Side-chain replacements in an antibody Fv against a Methanoculleus PBS lyase

Our target was a PBS lyase from Methanoculleus, or possibly a single domain of it. The site was a largely helical surface with adjoining loops, where hydrophobic side chains lay among acidic and basic ones.

The target sequence: MPTIDEIDTMRDARDVDGLIRALADPDEFVRSQAALSLGTLADPRAEEPLARVKSEDPSASVREAAATAHRWVVGRLREIEATR

The starting Fv: VH: QVQLQQSGPEVVKPGASVKMSCKASGYTFDDYPMHWVRQKPGQGLDWIGYIFPGDGDTDYDEKFKGKATLTSDTSTSTAYMELSSLRSEDTAVYYCARTPFDLALFGVFAYWGQGTLVTVSS VL: DIVMTQSPDSLAVSLGERVTMNCKSSQSLYYSKYSSSPLAWYQQKPGQSPKLLIYWASTRASGVPDRFSGSGSGTDFTLTISSVQAEDVAVYYCQQQYSSYTFGGGTKLEIK

Backbone model:
């Protein structure tokens, strides 16, 4: 299980799969930071995991982080599609 | 520049409902949650809940479930809060507030409306 | 929920004095590797809405004068104003950034 300190390392290394795994961490602050990090990376792989977390996570702060990050990812995907 | 302009003060009787507004500008309204915070006279700050305007998703602190209802109108960039079954202890200033886009500032409120005073008097 | 307790409830000082106020959380806000805690401070001047001063315990928000500083980690946090100005008359609130949105009860600062 990644620590909160490892979330910043994963984001800097663009470790999307690691950050997606951190969305299941028992610590709600780790989950919220992982969600926000995925949002800033805006990798399409994060869309479905973030959508699930925003609706299902027991923590209000995690649901908010995931919803925000999900919009950032979706917005980026729409930008890419519009330039095709 | 992010700006949050709230509706004017309300004086209402116990048992009534009130609906107040928060008009946003300077950012993409749909993309950020709008939060609401209560401040009773001479007291501190209580988080009420938030709404994501784009899809209408809401979340509330437990003590405000059944009391507050959050809605929005994306065509006018306006968030609304309705308070029902008002009692004298609901007299307070109600703020809309927003978290910033910056990752390091998540969980804090960098932008605040000017507040809406609701006075419940018999 | 995390309970945030501020002290003192109020204080009055002369212009130019150094002021210290405290915030304590009911559980640790420790973020071990970065020596930082997710803790914010707000200033609310009379008749105004709150204004963000400090986040992550010690980082000043944009436009905040450097006479304001924050310190502490874990459960004990301090806001310091190195030389109080007349415009610093306000209530100061701490808020934990760790989970949910919990504020302290506030510290009121007045000028003698």
């Amino acid at each position: 299980m990644p620590t909160i300190d490892e979330i910043d390392t994963m984001r800097d290394a663009r470790d999307v799969d690691g950050l997606i795994r951190a969305l299941a961490d028992p610590d709600e602050f780790v989950r919220s930071q992982a969600a926000l990090s995925l949002g800033t990376l805006a990798d399409p792989r994060a869309e479905e995991p973030l959508a699930r977390v925003k609706s299902e996570d027991p923590s209000a702060s995690v649901r908010e982080a995931a919803a925000t990050a999900h919009r950032w990812v979706v917005g980026r995907l729409r930008e890419i599609e519009a330039t095709r | 520049q992010v700006q949050l302009q709230q509706s004017g003060p309300e004086v209402v009787k116990p048992g009534a409902s009130v609906k107040m507004s928060c008009k946003a500008s300077g950012y993409t309204f749909d993309d950020y949650p709008m939060h609401w915070v209560r401040q009773k006279p001479g007291q501190g700050l209580d988080w009420i809940g938030y709404i994501f305007p784009g899809d209408g998703d809401t979340d509330y602190d437990e003590k405000f479930k059944g009391k507050a209802t959050l809605t929005s109108d994306t065509s006018t960039s306006t968030a609304y809060m309705e308070l029902s079954s008002l009692r004298s202890e609901d007299t307070a200033v109600y703020y809309c507030a927003r978290t910033p886009f910056d990752l390091a500032l998540f969980g804090v409120f960098a932008y605040w409306g000017q507040g809406t005073l609701v006075t419940v008097s018999s | 929920d995390i309970v945030m307790t501020q002290s003192p409830d109020s204080l009055a000082v002369s212009l130019g004095e150094r002021v210290t106020m405290n915030c304590k959380s009911s559980q640790s806000l420790y973020y071990s590797k970065y020596s930082s805690s997710p803790l914010a401070w707000y200033q609310q001047k009379p008749g105004q809405s709150p204004k963000l001063l400090i986040y992550w315990a010690s980082t000043r928000a944009s436009g905040v004068p450097d006479r304001f500083s924050g310190s502490g980690s874990g459960t004990d946090f301090t806001l310091t104003i190195s030389s109080v100005q007349a415009e610093d008359v306000a209530v100061y609130y701490c808020q934990q950034q760790y989970s949910s949105y919990t504020f302290g009860g506030g510290t009121k600062l007045e000028i003698k």

I will call the antibody's heavy chain HC and its light chain LC. Numbering is sequential along each chain, and residues without a chain label belong to the target. Nothing here was measured at the bench: the structures and the effect of every replacement were computed.

In the starting model, HC His35, HC Tyr50 and LC Tyr101 gathered around Glu64. HC CDR-H2 lay against Ala67, Thr68 and Arg71, CDR-H3 reached Leu36 and Trp72, and the LC loops surrounded Phe29. Each candidate was built on the best design so far and compared with it.

1. The first candidate, LC Y98G + S99L in CDR-L3, was predicted to be neutral. LC Tyr98 had hydrogen-bonded to Asp27 and rested on Phe29, whereas the glycine made backbone hydrogen bonds to Ser59 and Ser61. The leucine kept the serine's contact with Glu28 and extended to Ser59 and Ala60. The loop seems to have traded one set of contacts for another of similar value, and we stayed with the starting design.

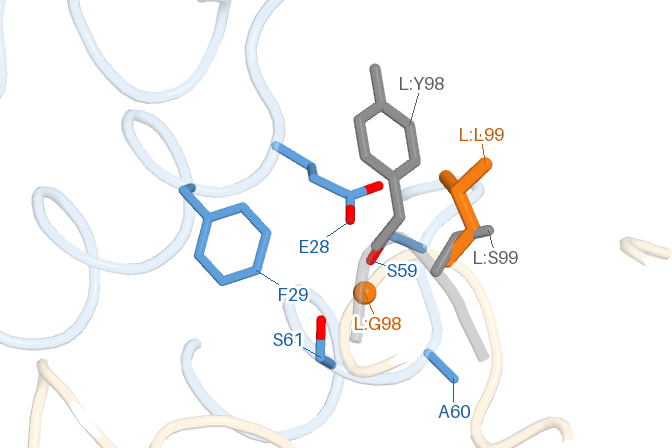
LC Y98G + S99L beside Glu28, Phe29 and Ser59 to Ser61, with the old binder laid onto the new pose; old side chains are gray, new ones orange and target residues blue. Only one of the repeated predictions is pictured each time, with dashes for its possible hydrogen bonds; only those that persist from model to model count as bonds in the text.

2. HC T99R, at the base of CDR-H3, was predicted to stabilize the complex. The threonine had only grazed Glu64, but the arginine lay along it and formed a salt bridge. Nearby, HC Phe106 shifted from Glu64 toward Ser32 and Ser61. A carboxylate enclosed in an interface benefits from a countercharge, and arginine probably had the reach to supply one. This became the best design so far.

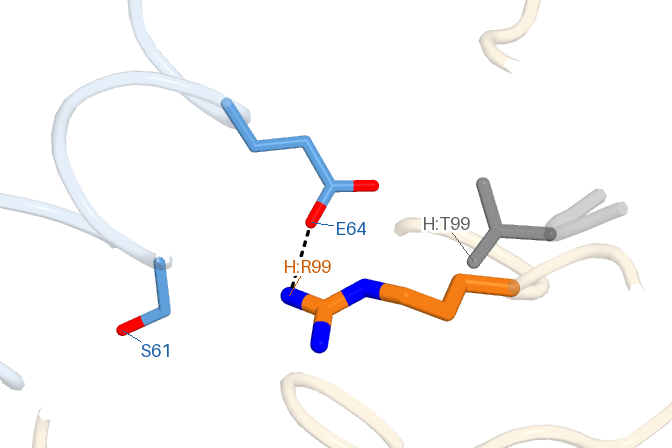
HC T99R with the target's Ser61 and Glu64.

3. HC F106A, also in CDR-H3, was predicted to be deleterious. The phenylalanine had been pressed against Ser32, Leu36, Ser61 and Ala65. With alanine there, the Fv could not be placed reliably on the target, so I have no new contacts to describe. In this background the ring may have helped to seat the loop, and we kept it.

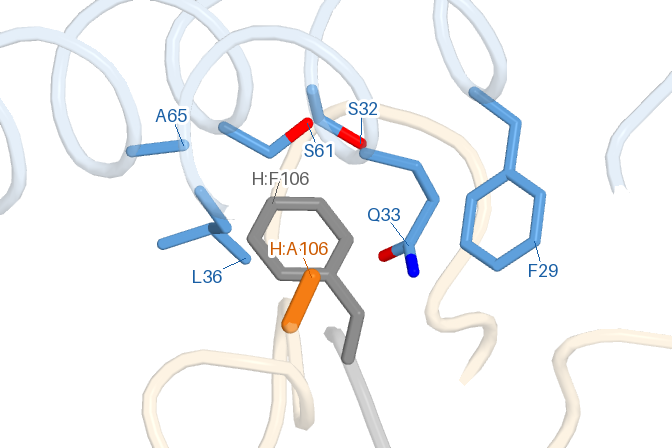
HC F106A with Phe29, Ser32, Gln33, Leu36, Ser61 and Ala65 of the target.

4. HC P33G + D57E was predicted to stabilize the complex greatly. In CDR-H1, the proline had packed against Glu64, which the glycine hardly reached. In CDR-H2, the aspartate's salt bridge with Lys54 gave way to one between the longer glutamate and Arg63. HC Asp31 also gained contacts with Thr68 and Arg71, and HC Arg99 a hydrogen bond to Ser61. Removing the proline ring may have let CDR-H1 settle closer, or the new ion pair may have been better placed. Since the replacements came together, I cannot credit either alone, and both were carried forward.

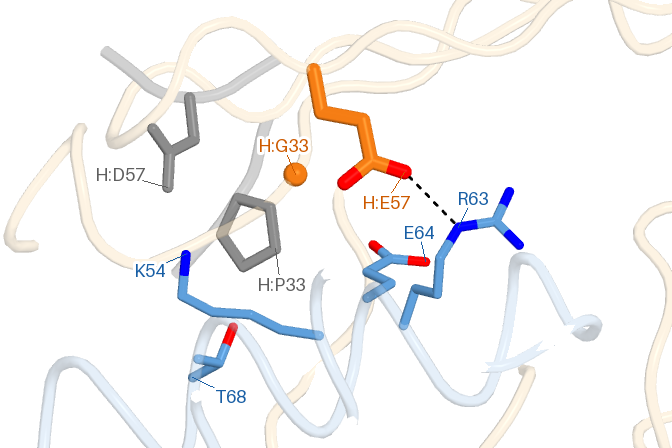
HC P33G + D57E with the target's Lys54, Arg63, Glu64 and Thr68.

5. For LC Y30F in CDR-L1, the prediction was essentially no change. Neither ring made a lasting contact with the target, so the hydroxyl presumably had little to contribute. Across the interface, a backbone hydrogen bond from HC Asp30 to Arg71 disappeared without evident cost. The tyrosine stayed.

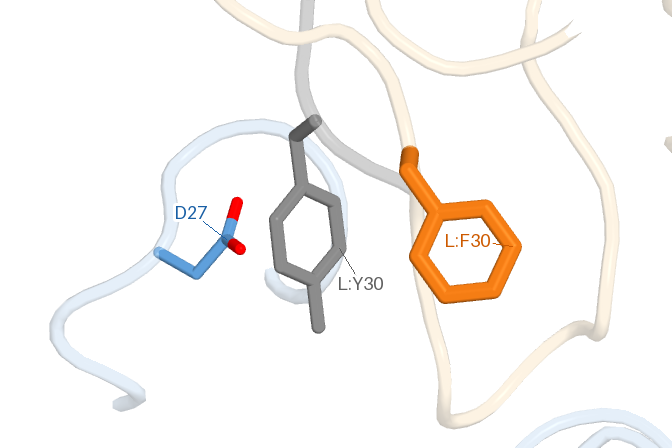
LC Y30F with the target's Asp27.

6. HC D31N in CDR-H1 was predicted to destabilize the complex. The aspartate had formed a salt bridge with Arg71, besides lying against it and making a backbone hydrogen bond to Thr68. Asparagine preserved the packing and the backbone bond, but offered Arg71 only a neutral hydrogen bond. Because the two side chains are so alike in shape, I would infer that the negative charge mattered. We retained the aspartate.

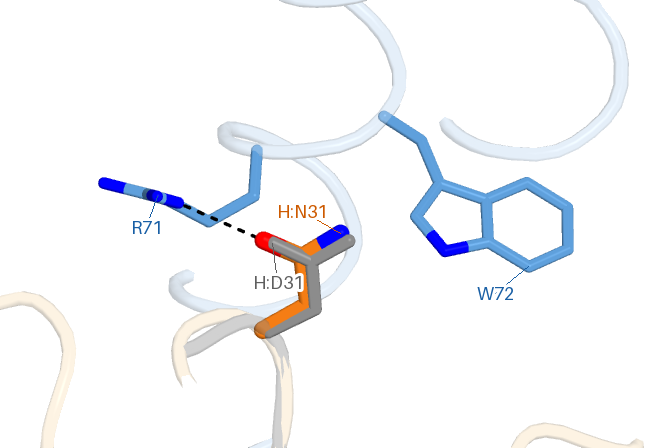
HC D31N with the target's Arg71 and Trp72.

7. HC F52Y in CDR-H2 was predicted to be strongly deleterious. Like the phenylalanine, the tyrosine lay on Ala67, Thr68 and Arg71, and it even added a hydrogen bond to the backbone of Ala67. However, HC Asp31 lost its backbone bond to Thr68 and its packing against Arg71. Making room for the hydroxyl may have pushed neighboring CDR-H1 off the helix, at a price the new bond could not repay. The candidate was set aside.

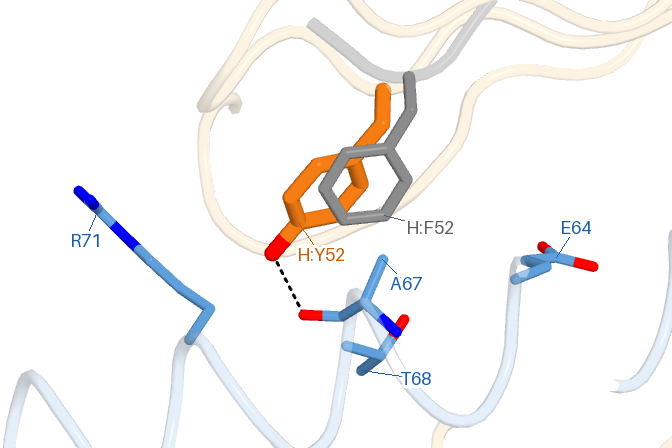
HC F52Y with the target's Glu64, Ala67, Thr68 and Arg71.

8. With LC Y98L, the predicted effect was neutral. The tyrosine had touched Asp27, Glu28 and Phe29 and hydrogen-bonded to Asp27, while the leucine kept only Phe29. As with the first candidate, the tyrosine's hydrogen bond appeared dispensable, perhaps because water can satisfy an exposed carboxylate about as well. The best design so far was unchanged.

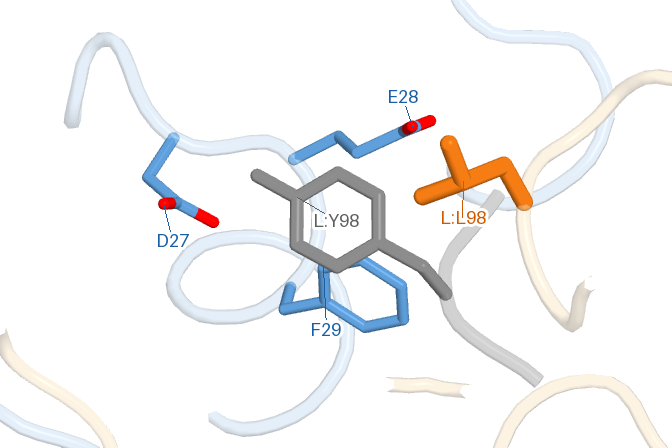
LC Y98L with the target's Asp27, Glu28 and Phe29.

9. LC Y30S was predicted neither to stabilize nor to destabilize the complex. The serine, like the tyrosine, had no persistent partner on the target. Its neighbors adjusted, with LC Lys33 pairing with Asp25 and LC Tyr34 reaching Ile4 and Asp27, while LC Tyr101 lost its hydrogen bond to Glu64. With both a ring and a small polar group tolerated, this position seemed to matter little, and we left it alone.

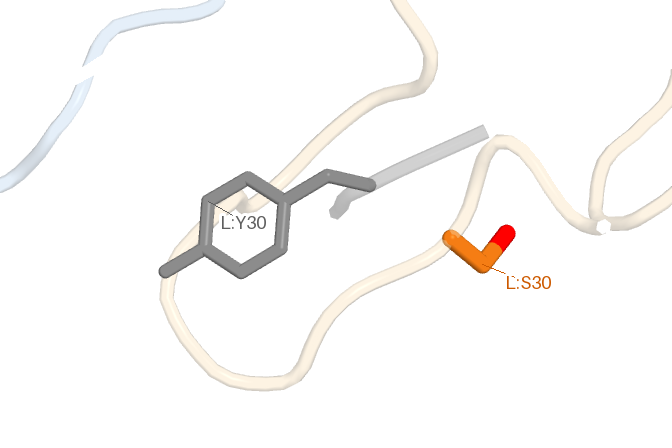
LC Y30S, with the old binder laid onto the new pose and no target residue near enough to draw.

10. The pair HC D102L + LC Y98F was predicted to be deleterious. HC Asp102 in CDR-H3 had just brushed Leu36, and the leucine found no consistent contact at all. LC Phe98 kept Phe29 but let go of Asp27 and Glu28. Leucine at that LC position had given up the same contacts harmlessly, which casts some suspicion on the HC replacement, perhaps through an effect on loop shape. Neither was tested alone, though, and neither was kept.

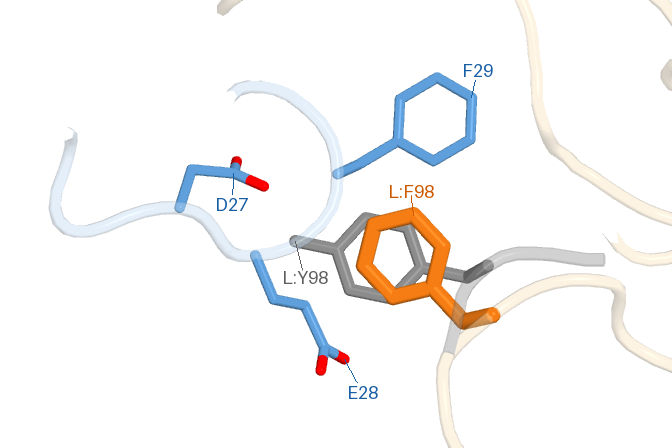
LC Y98F with the target's Asp27, Glu28 and Phe29.

11. HC F101I in CDR-H3 was predicted to destabilize the complex. The phenylalanine had spanned Leu36, Thr68, Ala69 and Trp72, and of these the isoleucine reached only Trp72. HC Arg99 also lost its hydrogen bond to Ser61. Being hydrophobic was apparently not enough: a shorter, branched side chain could not cover the surface that the flat ring did. Phenylalanine remained.

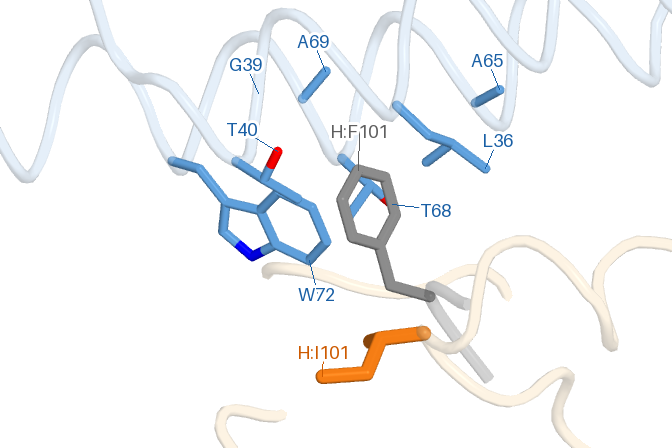
HC F101I among target residues including Leu36, Thr68, Ala69 and Trp72.

12. For HC F52W, the prediction was a large destabilization. The indole met the same Ala67, Thr68 and Arg71 as the phenylalanine. But HC Asp31 again lost its backbone bond to Thr68 and its packing on Arg71, and HC Tyr32 came away from Thr68. Tyrosine and tryptophan had thus both disturbed CDR-H1, which suggests there was room for a phenyl ring and little more. We kept the phenylalanine.

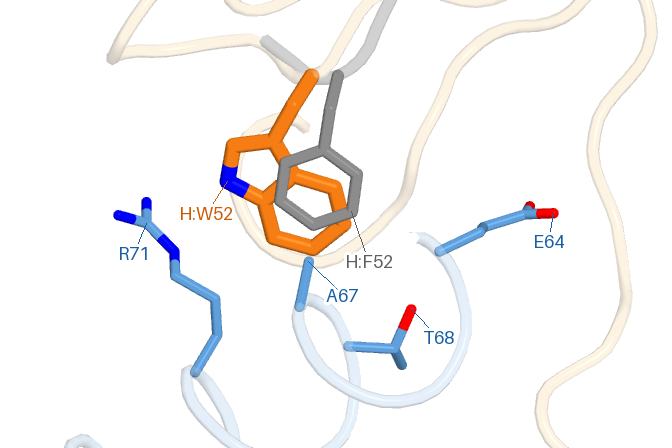
HC F52W with the target's Glu64, Ala67, Thr68 and Arg71.

13. HC F106A, now made in the design carrying HC P33G + D57E, was predicted to be beneficial. Here the phenylalanine had touched Phe29, Ser32 and Leu36, and the alanine retained only Phe29. HC Arg99 gained a hydrogen bond to the backbone of Ser61, HC Tyr32 reached Trp72, and LC Tyr31 bonded to Asp27, although the salt bridges from HC Asp55 to Lys54 and from HC Asp59 to Arg63 were lost.

This was the very replacement that had been predicted to be deleterious in candidate 3. Perhaps, once the Fv was better anchored elsewhere, the ring was no longer needed and removing it let its neighbors fit more closely. The contacts alone do not settle that. This became the best design so far.

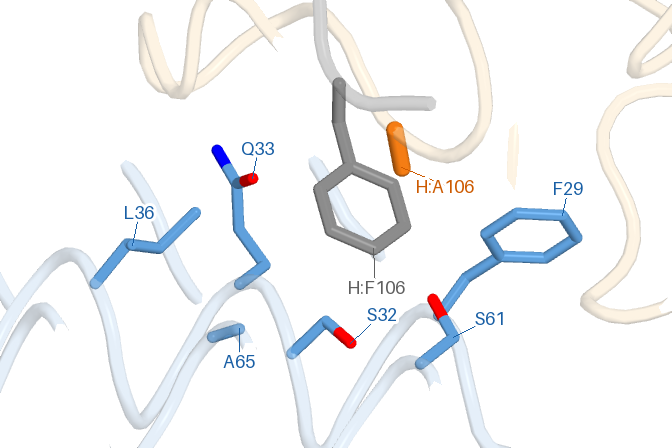
HC F106A with the target's Phe29, Ser32, Gln33, Leu36, Ser61 and Ala65.

14. HC G33L + Y50R was predicted to destabilize the complex severely. The glycine had sat at the fringe of Glu64, and the tyrosine, in CDR-H2, had packed against it. The new candidate had no trustworthy pose from which to read contacts. Leucine may have crowded this region, or arginine may have been a poor substitute for the ring so near Arg63. I cannot separate the two, and both were dropped.

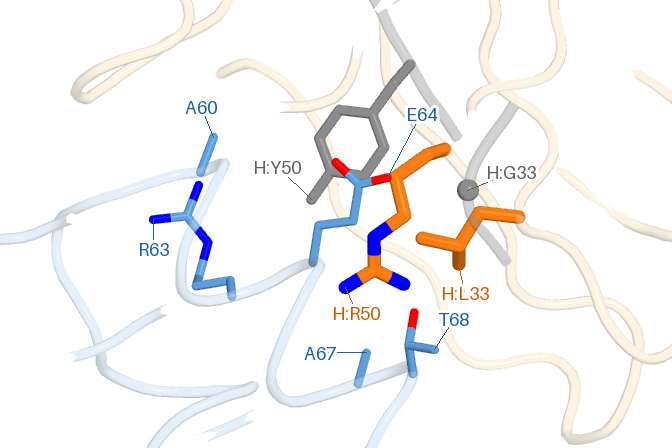
HC G33L + Y50R with the target's Ala60, Arg63, Glu64, Ala67 and Thr68.

15. HC G33K on its own was predicted to be highly deleterious. A lysine beside Glu64 might look complementary, yet where glycine had made only glancing contact, lysine left the binding pose uncertain. Glu64 already had HC Arg99 and HC His35 as partners, so there was probably neither space nor need for another long cation. A shortage of space would also fit the preceding candidate. Glycine stayed.

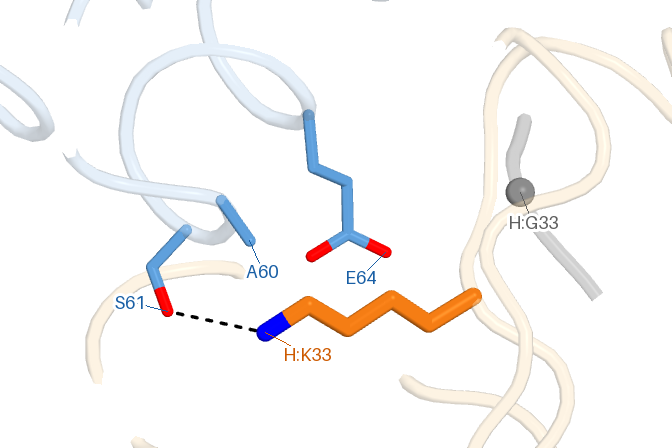
HC G33K with the target's Ala60, Ser61 and Glu64.

16. LC P38L in CDR-L1 was predicted to be strongly destabilizing. Proline and leucine both packed against Phe29, but with leucine, HC Ala106 lost touch with that ring and HC Arg99 lost its bond to the Ser61 backbone. The bulkier side chain may have wedged Phe29 away from the HC, or the loop may have needed proline's rigidity. We did not adopt it.

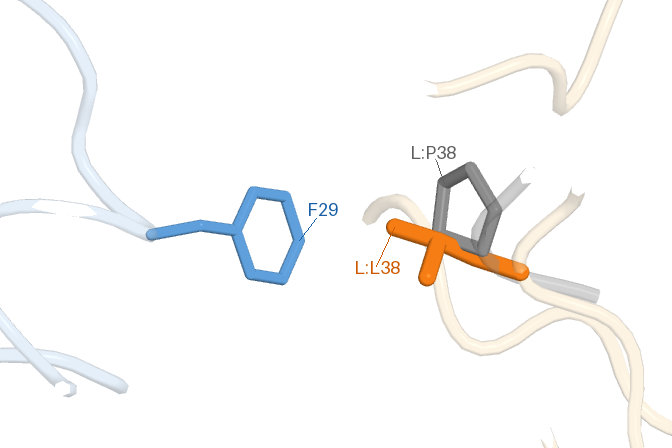
LC P38L with the target's Phe29.

17. HC F101K was predicted to be very deleterious. In the best design so far, the ring lay against Leu36, Glu64, Ala65 and Thr68, and with lysine no dependable pose emerged. Despite the nearby glutamate, this patch was largely nonpolar and probably ill suited to burying a charge. Together with the isoleucine result, that pointed to a need for a broad hydrophobic face, and the phenylalanine was retained.

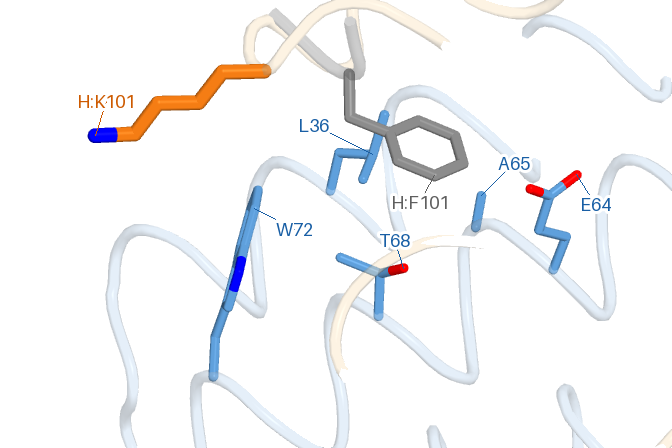
HC F101K, laid onto the earlier design's pose, with the target's Leu36, Glu64, Ala65, Thr68 and Trp72.

The best design overall was candidate 13, carrying HC P33G + D57E + T99R + F106A with the LC unchanged. Its modelled interface was confident, and it was predicted to form a far more stable complex than the starting Fv.

Its sequence: VH: QVQLQQSGPEVVKPGASVKMSCKASGYTFDDYGMHWVRQKPGQGLDWIGYIFPGDGETDYDEKFKGKATLTSDTSTSTAYMELSSLRSEDTAVYYCARRPFDLALAGVFAYWGQGTLVTVSS VL: DIVMTQSPDSLAVSLGERVTMNCKSSQSLYYSKYSSSPLAWYQQKPGQSPKLLIYWASTRASGVPDRFSGSGSGTDFTLTISSVQAEDVAVYYCQQQYSSYTFGGGTKLEIK

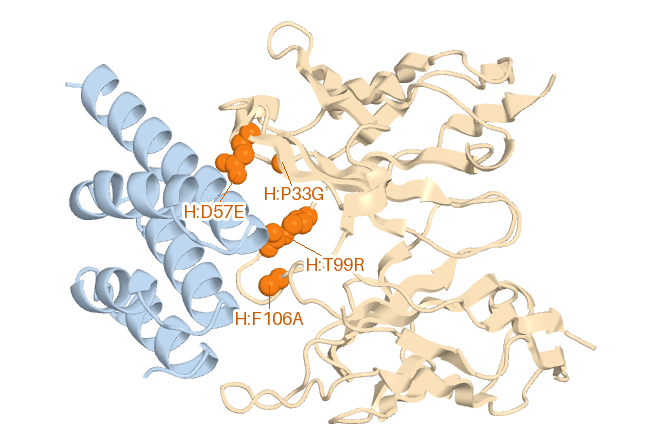
The whole final complex, with the target pale blue, the binder pale orange and the side chains that differ from the start as orange spheres.

So what did this target want from a binder? The predictions favored charged partners along one helix: arginine at HC 99 for Glu64, alongside HC His35 and HC Tyr50, and aspartate at HC 31 for Arg71. Glutamate at HC 57, facing Arg63, was favored together with glycine at HC 33. For packing, they favored phenylalanine at HC 52 on Ala67, Thr68 and Arg71, phenylalanine at HC 101 on the Leu36 patch, and a compact proline at LC 38 against Phe29. Alanine at HC 106 was preferred only once HC 33 and 57 had changed, while LC 30 and LC 98 appeared fairly tolerant.

The predictions argued against long side chains at HC 33, larger rings at HC 52, leucine at LC 38, removing the charge at HC 31, and a branched or charged residue at HC 101. Above all, they favored side chains that fit without displacing their neighbors, even over one that offered an extra hydrogen bond.